A minibinder against an anti-sigma factor antagonist from Myxococcia

The surface we are covering is a patch of helices and an adjoining loop, where hydrophobic side chains lie among arginines, a lysine and serines. It belongs to an anti-sigma factor antagonist from Myxococcia, and our sequence may be just one domain of that protein.

The target: MLKHELTEQAGVVVLRVQEENLDALTVPEARLLVEQLVERGGIKVVFEMSAVKVIDSSGVAIIVSLFKRLRALGGAVRVAGVAGQPKDIFAMLRLDQALPIFPTADEALKGF

The starting binder, 66 residues long: SEVPGLTAEEFAERIRGATSLEELYEIFRPFLYNEGPIDDESYERIVALYIAPMIRQLRRERRRRQ

Structure prediction before any mutation:
Amino acid sequence: MLKHELTEQAGVVVLRVQEENLDALTVPEARLLVEQLVERGGIKVVFEMSAVKVIDSSGVAIIVSLFKRLRALGGAVRVAGVAGQPKDIFAMLRLDQALPIFPTADEALKGF
Amino acid sequence: SEVPGLTAEEFAERIRGATSLEELYEIFRPFLYNEGPIDDESYERIVALYIAPMIRQLRRERRRRQ
């Protein structure tokens, strides 16, 4: 069962992942949460991951896949709270140049 | 404008053949915006194929500098 927090501000859903690992063990449940958000009409999402200390290829793939999926629906994903090992991975993969990444969820919400 | 869509097999072949970090990124960047028919499982597999050699190469370069 994936630990998380959901809030909504001005039509934007903030999904805060409260797991320390975003990997093959936790990604299936994260995917289900995203599907539920989309069913409820949420197409603007802030993916808040400040609690995540370790990410692997499954975790990266789900974030990139979410980005693609929401773009196709006319929405968008913004990522917040990338730090530590996830920050190093994002920089190595140049995802910090390809995805809209913000220091905090509050910053990610501005103009969303 | 987007790069015309490639298949998952074509992306995988290009990634496996890449010889530099710049080449890997130039293959991956259009993949992020690919409009071709790539299902979710194949999408995740291609991301995994990109990540492993990219990280390995960057670690090798960091050790050489230090």
């Amino acid at each position: 069962m994936l630990k998380h927090e959901l809030t909504e501000q001005a039509g934007v859903v903030v999904l805060r992942v409260q797991e320390e690992n975003l990997d093959a063990l936790t990604v299936p449940e994260a995917r289900l949460l995203v599907e539920q958000l989309v069913e409820r009409g949420g197409i603007k999402v802030v993916f808040e991951m400040s609690a995540v200390k370790v990410i692997d290829s499954s975790g990266v793939a789900i974030i990139v896949s979410l980005f693609k999926r929401l773009r196709a629906l006319g929405g968008a994903v913004r990522v917040a709270g990338v730090a530590g090992q996830p920050k190093d991975i994002f920089a190595m993969l140049r995802l910090d140049q390809a995805l809209p990444i913000f220091p905090t969820a509050d910053e990610a919400l501005k103009g969303f | 404008s987007e790069v015309p869509g490639l298949t998952a097999e074509e992306f995988a072949e290009r990634i496996r053949g890449a010889t530099s970090l710049e080449e890997l990124y130039e293959i991956f960047r259009p993949f992020l915006y690919n409009e071709g028919p790539i299902d979710d499982e194949s999408y995740e597999r291609i991301v995994a194929l990109y990540i492993a050699p990219m990280i390995r190469q960057l670690r090798r370069e960091r050790r050489r500098r230090q």

Every structure here is computed, and every verdict on binding comes from a prediction rather than a measurement.

The binder lays its second and third helices, and the loop between them, across this patch. Each trial makes two mutations in the template, meaning the best binder so far, and is compared with it.

We begin with Tyr25His and Met54Leu. The tyrosine rests on the target's Arg94, and the methionine on its Met92 and Leu93. Predicted affinity decreases, and the template stays. The variant has no reliable placement on the target, so we cannot inspect its contacts or separate the two mutations.

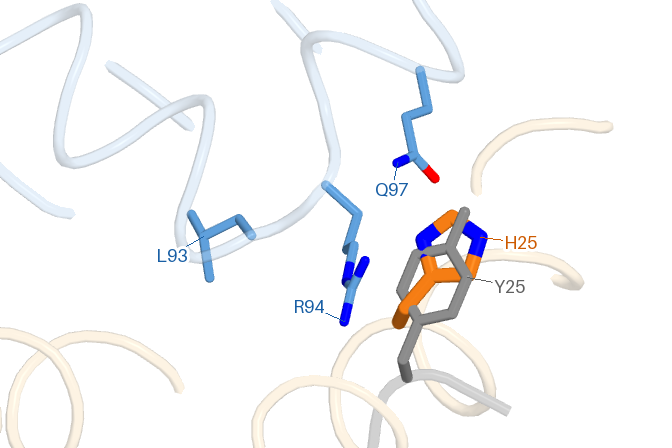
Tyr25His, with the old side chain in gray, the new one in orange, and the target's Leu93, Arg94 and Gln97 in blue. Each close-up shows one of several predicted models, with close polar atoms joined by dashes; the text goes by what most predictions agree on, which may be fewer bonds.

Next come Ile15Phe, at a first-helix position with no regular target contact, and Tyr43Val, where the third helix meets the target's Val64, Ser65 and Lys68. Predicted affinity increases greatly, and both mutations enter the template. Val43 touches the same three residues, while Phe15 stays off the interface. The binder's Phe31 now lies against the target's Lys68, and the backbone at Phe31 and Tyr33 gains hydrogen bonds to Lys68 and Arg71, respectively. Perhaps the smaller valine lets the binder settle closer, though Phe15 could help through the fold.

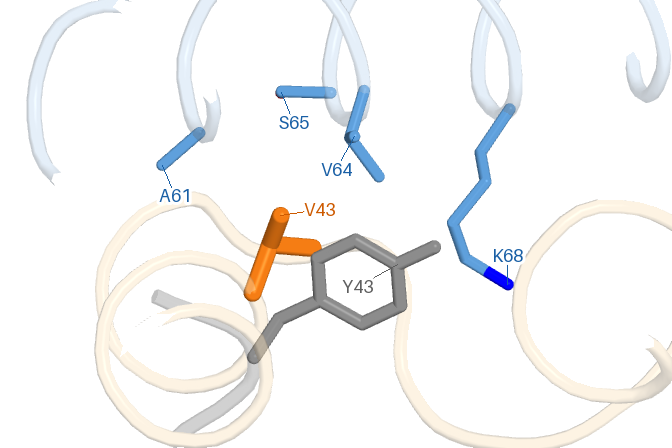
Tyr43Val beside the target's Ala61, Val64, Ser65 and Lys68.

Now take Tyr25Asp with Phe31Ile. The tyrosine touches the target's Arg94 and Ala98, and the phenylalanine has just found its Lys68. This variant is predicted to bind far more weakly, and no trustworthy complex emerges. An aspartate near an arginine sounds attractive, but two aromatic surfaces go at once, and charge may not make up for them.

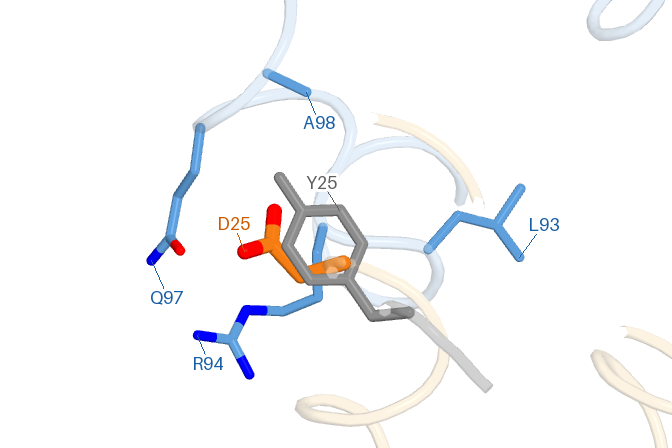
Tyr25Asp near the target's Leu93, Arg94, Gln97 and Ala98.

The fourth trial pairs Leu32Gln with Asp40Arg. The leucine sits on the target's Val64. The aspartate forms a salt bridge with the target's Arg31 and a hydrogen bond with its Ser65, though it also lies near the target's like-charged Glu35. Predicted affinity decreases sharply, and the binding position becomes uncertain. A polar group on a hydrophobic patch and an arginine facing an arginine are both plausible causes.

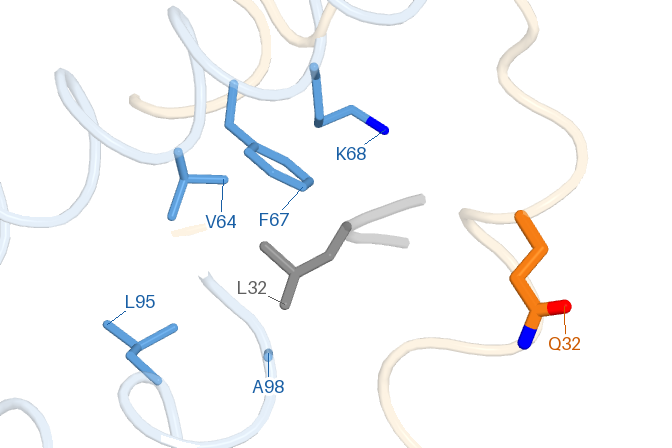
Leu32Gln, laid onto the earlier design's pose, with the target's Val64, Phe67, Lys68, Leu95 and Ala98.

Then we have Tyr25Leu and Val43Ile, replacing the ring on the target's Arg94 and Ala98 and the valine on its Val64, Ser65 and Lys68. The result is predicted to bind much more weakly, again without a dependable pose. Leucine cannot hydrogen bond through its side chain, and isoleucine may crowd position 43, but these are guesses.

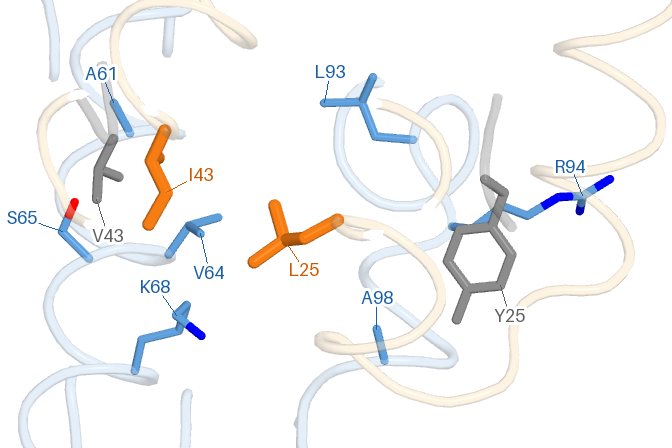
Val43Ile and Tyr25Leu, with target residues including Val64, Ser65, Lys68 and Arg94.

Pro53Val changes a third-helix residue that makes no lasting target contact, and Met54Leu revisits its neighbor on the target's Met92 and Leu93. Predicted affinity increases, and this becomes the template. Leu54 keeps both contacts, and Val53 makes none. The binder's Tyr25 gains a hydrogen bond to the backbone of the target's Met92, and Leu32 reaches the target's Ala98 and Leu99. Removing a proline may regularize the helix. Since Met54Leu is acceptable here, suspicion for the first trial shifts toward His25.

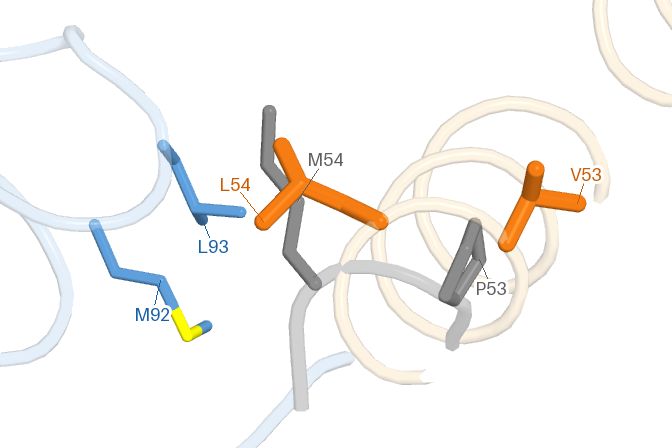
Met54Leu and Pro53Val, with the target's Met92 and Leu93.

We turn to Leu32Val and Glu35Lys. The leucine now touches the target's Val64, Phe67, Ala98 and Leu99, while the glutamate's backbone hydrogen bonds to its Lys68. There is a large decrease in predicted affinity. The binder shifts, and neither new residue holds on to the target. Valine is probably too short for the patch, and lysine brings positive charge to an already positive region.

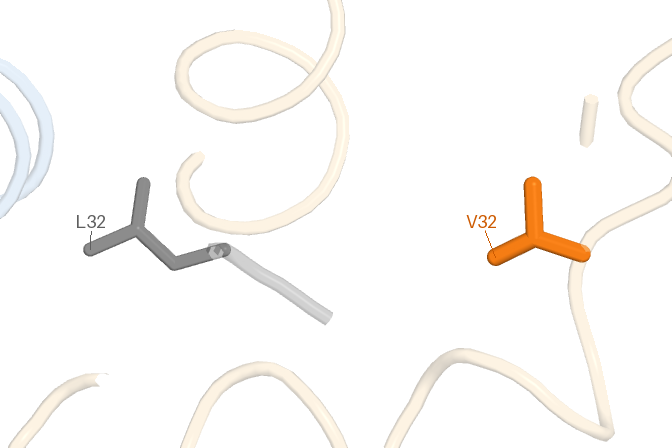
Leu32Val, with the old binder laid onto the new pose and no target residue near enough to draw.

Glu44Leu and Tyr50His both lie on the third helix. The glutamate pairs with the target's Arg31, hydrogen bonds to Ser58 and touches Ala61; the tyrosine rests on the target's Leu93 and hydrogen bonds to its backbone. The variant is predicted to bind far more weakly. Leu44 still touches Ser58 and Ala61, and His50 still touches Leu93, but the salt bridge and both hydrogen bonds are gone. Packing alone apparently cannot replace them.

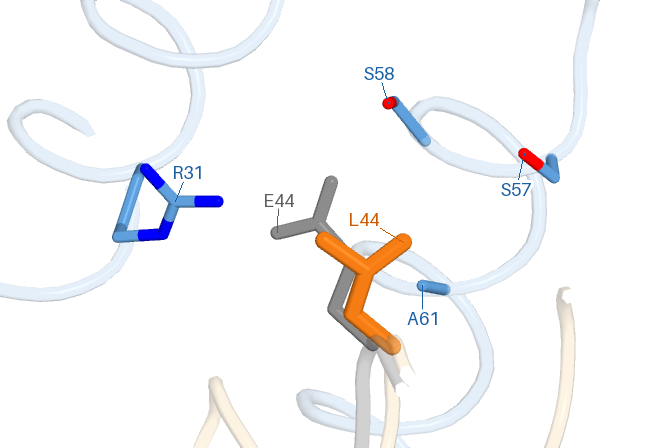
Glu44Leu with the target's Arg31, Ser57, Ser58 and Ala61.

The ninth trial is Leu32Phe with Glu35Ala, returning to the leucine on the hydrophobic patch and the loop residue bonded to the target's Lys68. Predicted affinity decreases. Phe32 keeps all of the leucine's partners and adds the target's Leu95, and Ala35 keeps the backbone bond. These contacts do not explain the loss; an awkward ring or the missing negative charge might.

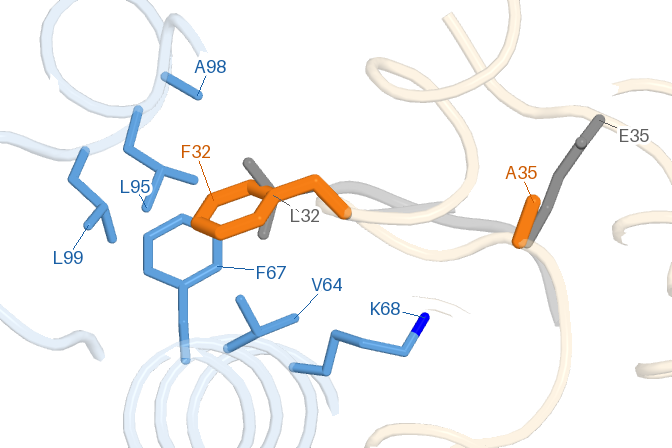
Leu32Phe and Glu35Ala, with the target's Val64, Phe67, Lys68, Leu95, Ala98 and Leu99.

Consider Phe31Thr and Gly36Trp. The phenylalanine holds the target's Lys68 by both ring and backbone, while the glycine only grazes it. Predicted affinity decreases steeply. Both new residues merely brush that lysine, so the tryptophan's bulk adds little, and the lost grip at position 31 is a likely cost.

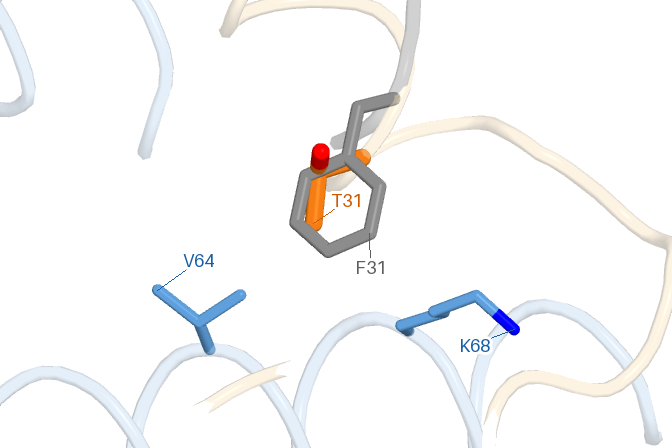
Phe31Thr beside the target's Val64 and Lys68.

Tyr25Lys comes with Ile51Val. The tyrosine touches the target's Arg94 and bonds to its Met92 backbone, and the isoleucine lies on its Ser57 and Leu93. This design is predicted to bind much more weakly. Val51 keeps both partners, but Lys25 loses the hydrogen bond and sets a positive charge beside Arg94, whose salt bridge with the binder's Glu22 disappears. Repulsion is a reasonable suspect.

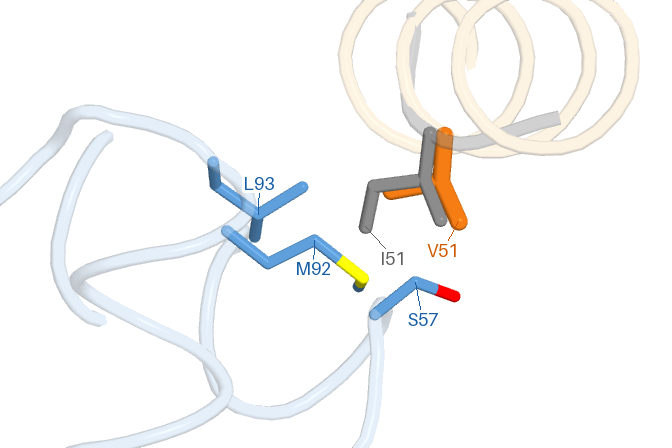
Ile51Val with the target's Ser57, Met92 and Leu93.

Val47Leu and Leu54Ile exchange hydrophobic residues, the first on the target's Val60, Ala61 and Val64, the second on its Met92 and Leu93. Predicted affinity decreases. Both keep their partners, yet the binder's Glu44 loses its salt bridge to the target's Arg31. The altered shapes may nudge the helix out of position.

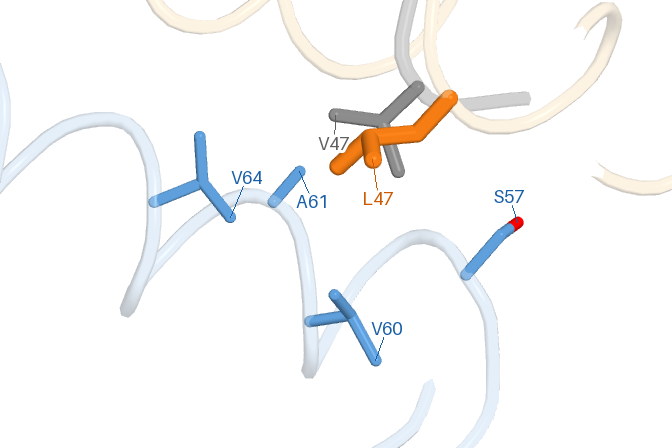
Val47Leu with the target's Ser57, Val60, Ala61 and Val64.

Next are Leu21Ser, at a position without a consistent target contact, and Gly36Arg, at the glycine skimming the target's Lys68. The variant is predicted to bind more tightly, and we carry both mutations forward. Ser21 just reaches the target's Arg94, and Arg36 makes no stable contact. The binder's Asn34 gains a backbone hydrogen bond to Lys68, while Tyr25 loses its bond to Met92. Any benefit seems indirect, and the contacts leave it unexplained.

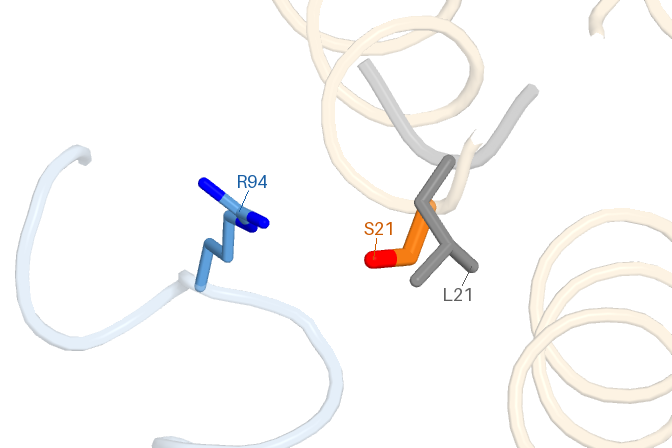
Leu21Ser near the target's Arg94.

On this template we try Glu22Asp and Phe31Gln, whose original side chains lie against the target's Arg94 and Lys68, respectively. Predicted affinity decreases heavily. Asp22 forms a salt bridge with Arg94, and Gln31 retains the backbone bond to Lys68. However, the packing on that lysine is lost, as is the salt bridge from the binder's Glu35 to the target's Arg71. The ring may be what braces this region.

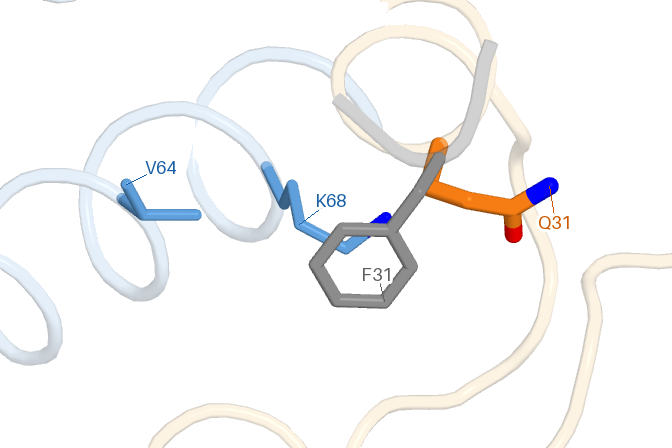
Phe31Gln beside the target's Val64 and Lys68.

Tyr25Gln and Glu44Asp replace the tyrosine on the target's Arg94 and Ala98 and the glutamate engaging its Arg31, Ser58 and Ala61. Predicted affinity is about the same, so we keep the template. Gln25 lies along Arg94 and hydrogen bonds to both it and the Met92 backbone, while Asp44 keeps only the salt bridge. So position 25 need not be aromatic; an uncharged side chain with enough reach to hydrogen bond may suffice.

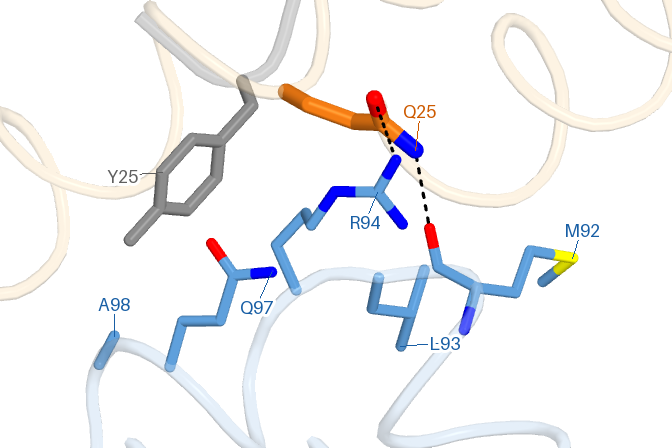
Tyr25Gln with the target's Met92, Leu93, Arg94, Gln97 and Ala98.

Now Ile38His changes a loop residue in marginal contact with the target's Lys68, and Leu58Phe changes one resting on its Met92. This pair is predicted to bind more weakly. His38 lies against Lys68 and Phe58 stays on Met92, while the binder's Glu35 leaves the target's Ala72. That offers no clear explanation.

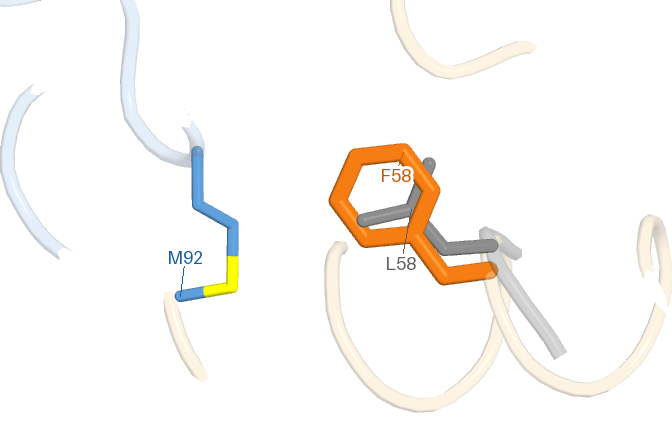
Leu58Phe beside the target's Met92.

Glu35Asp shortens the acid that pairs with the target's Arg71 and touches Ala72, and Ile55Ala trims a side chain on its Met92. Predicted affinity is essentially unchanged, and the template stands. Asp35 preserves both interactions, while Ala55 no longer reaches the target, suggesting that this contact is dispensable.

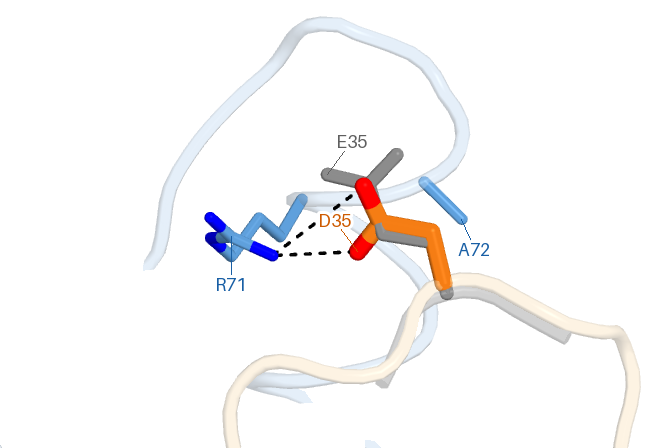
Glu35Asp with the target's Arg71 and Ala72.

Phe31Tyr adds a hydroxyl to the ring on the target's Lys68, and Ile55Pro replaces the same isoleucine on its Met92. Here the decrease in predicted affinity is large. Tyr31 keeps the backbone bond but loses the packing, and the binder's Leu32 leaves the target's Val64 and Leu95. Pro55 still touches Met92, but proline lacks the amide hydrogen that a helix uses. Either mutation could be responsible.

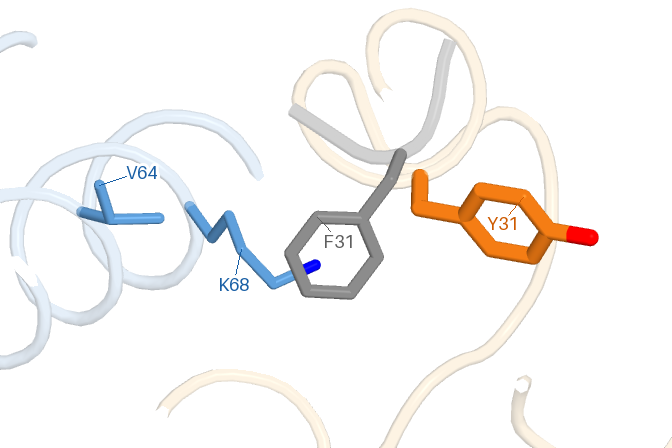
Phe31Tyr beside the target's Val64 and Lys68.

The best design, then, comes from the thirteenth trial and carries Ile15Phe, Leu21Ser, Gly36Arg, Tyr43Val, Pro53Val and Met54Leu. It is predicted to bind far more tightly than the starting binder, with a confidently modelled interface.

Its sequence: SEVPGLTAEEFAERFRGATSSEELYEIFRPFLYNERPIDDESVERIVALYIAVLIRQLRRERRRRQ

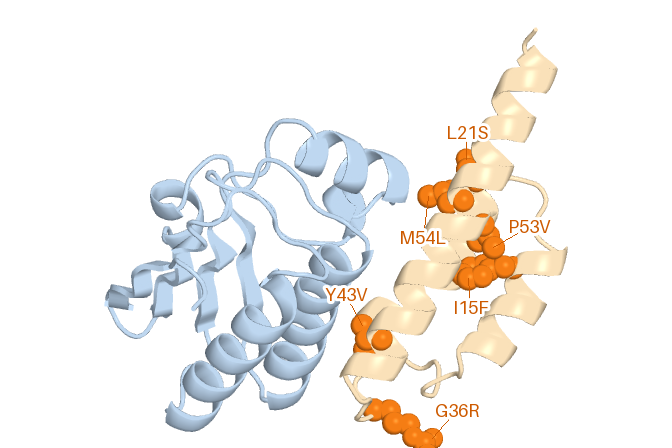
The final complex, with the target pale blue, the binder pale orange, and side chains that differ from the start as orange spheres.

So what does this target want? Mutations always came in pairs, so each preference is an inference. The predictions favor well-fitted hydrophobic residues in the middle: the binder's Leu32, Val43 and Val47 around the target's Val64, and Ile51, Leu54 and Leu58 along its Met92 and Leu93. They favor Phe31 against the target's Lys68, backbone hydrogen bonds from the nearby loop to that lysine, and Tyr50 reaching the backbone of Leu93.

Around the edge, the predictions favor acids at binder positions 40 and 44 for the target's Arg31, an acid at 35 for its Arg71, and tyrosine or glutamine at 25 beside its Arg94. They disfavor positive charges facing those arginines, replacing Phe31, resizing Leu32 or making it polar, and proline within the third helix.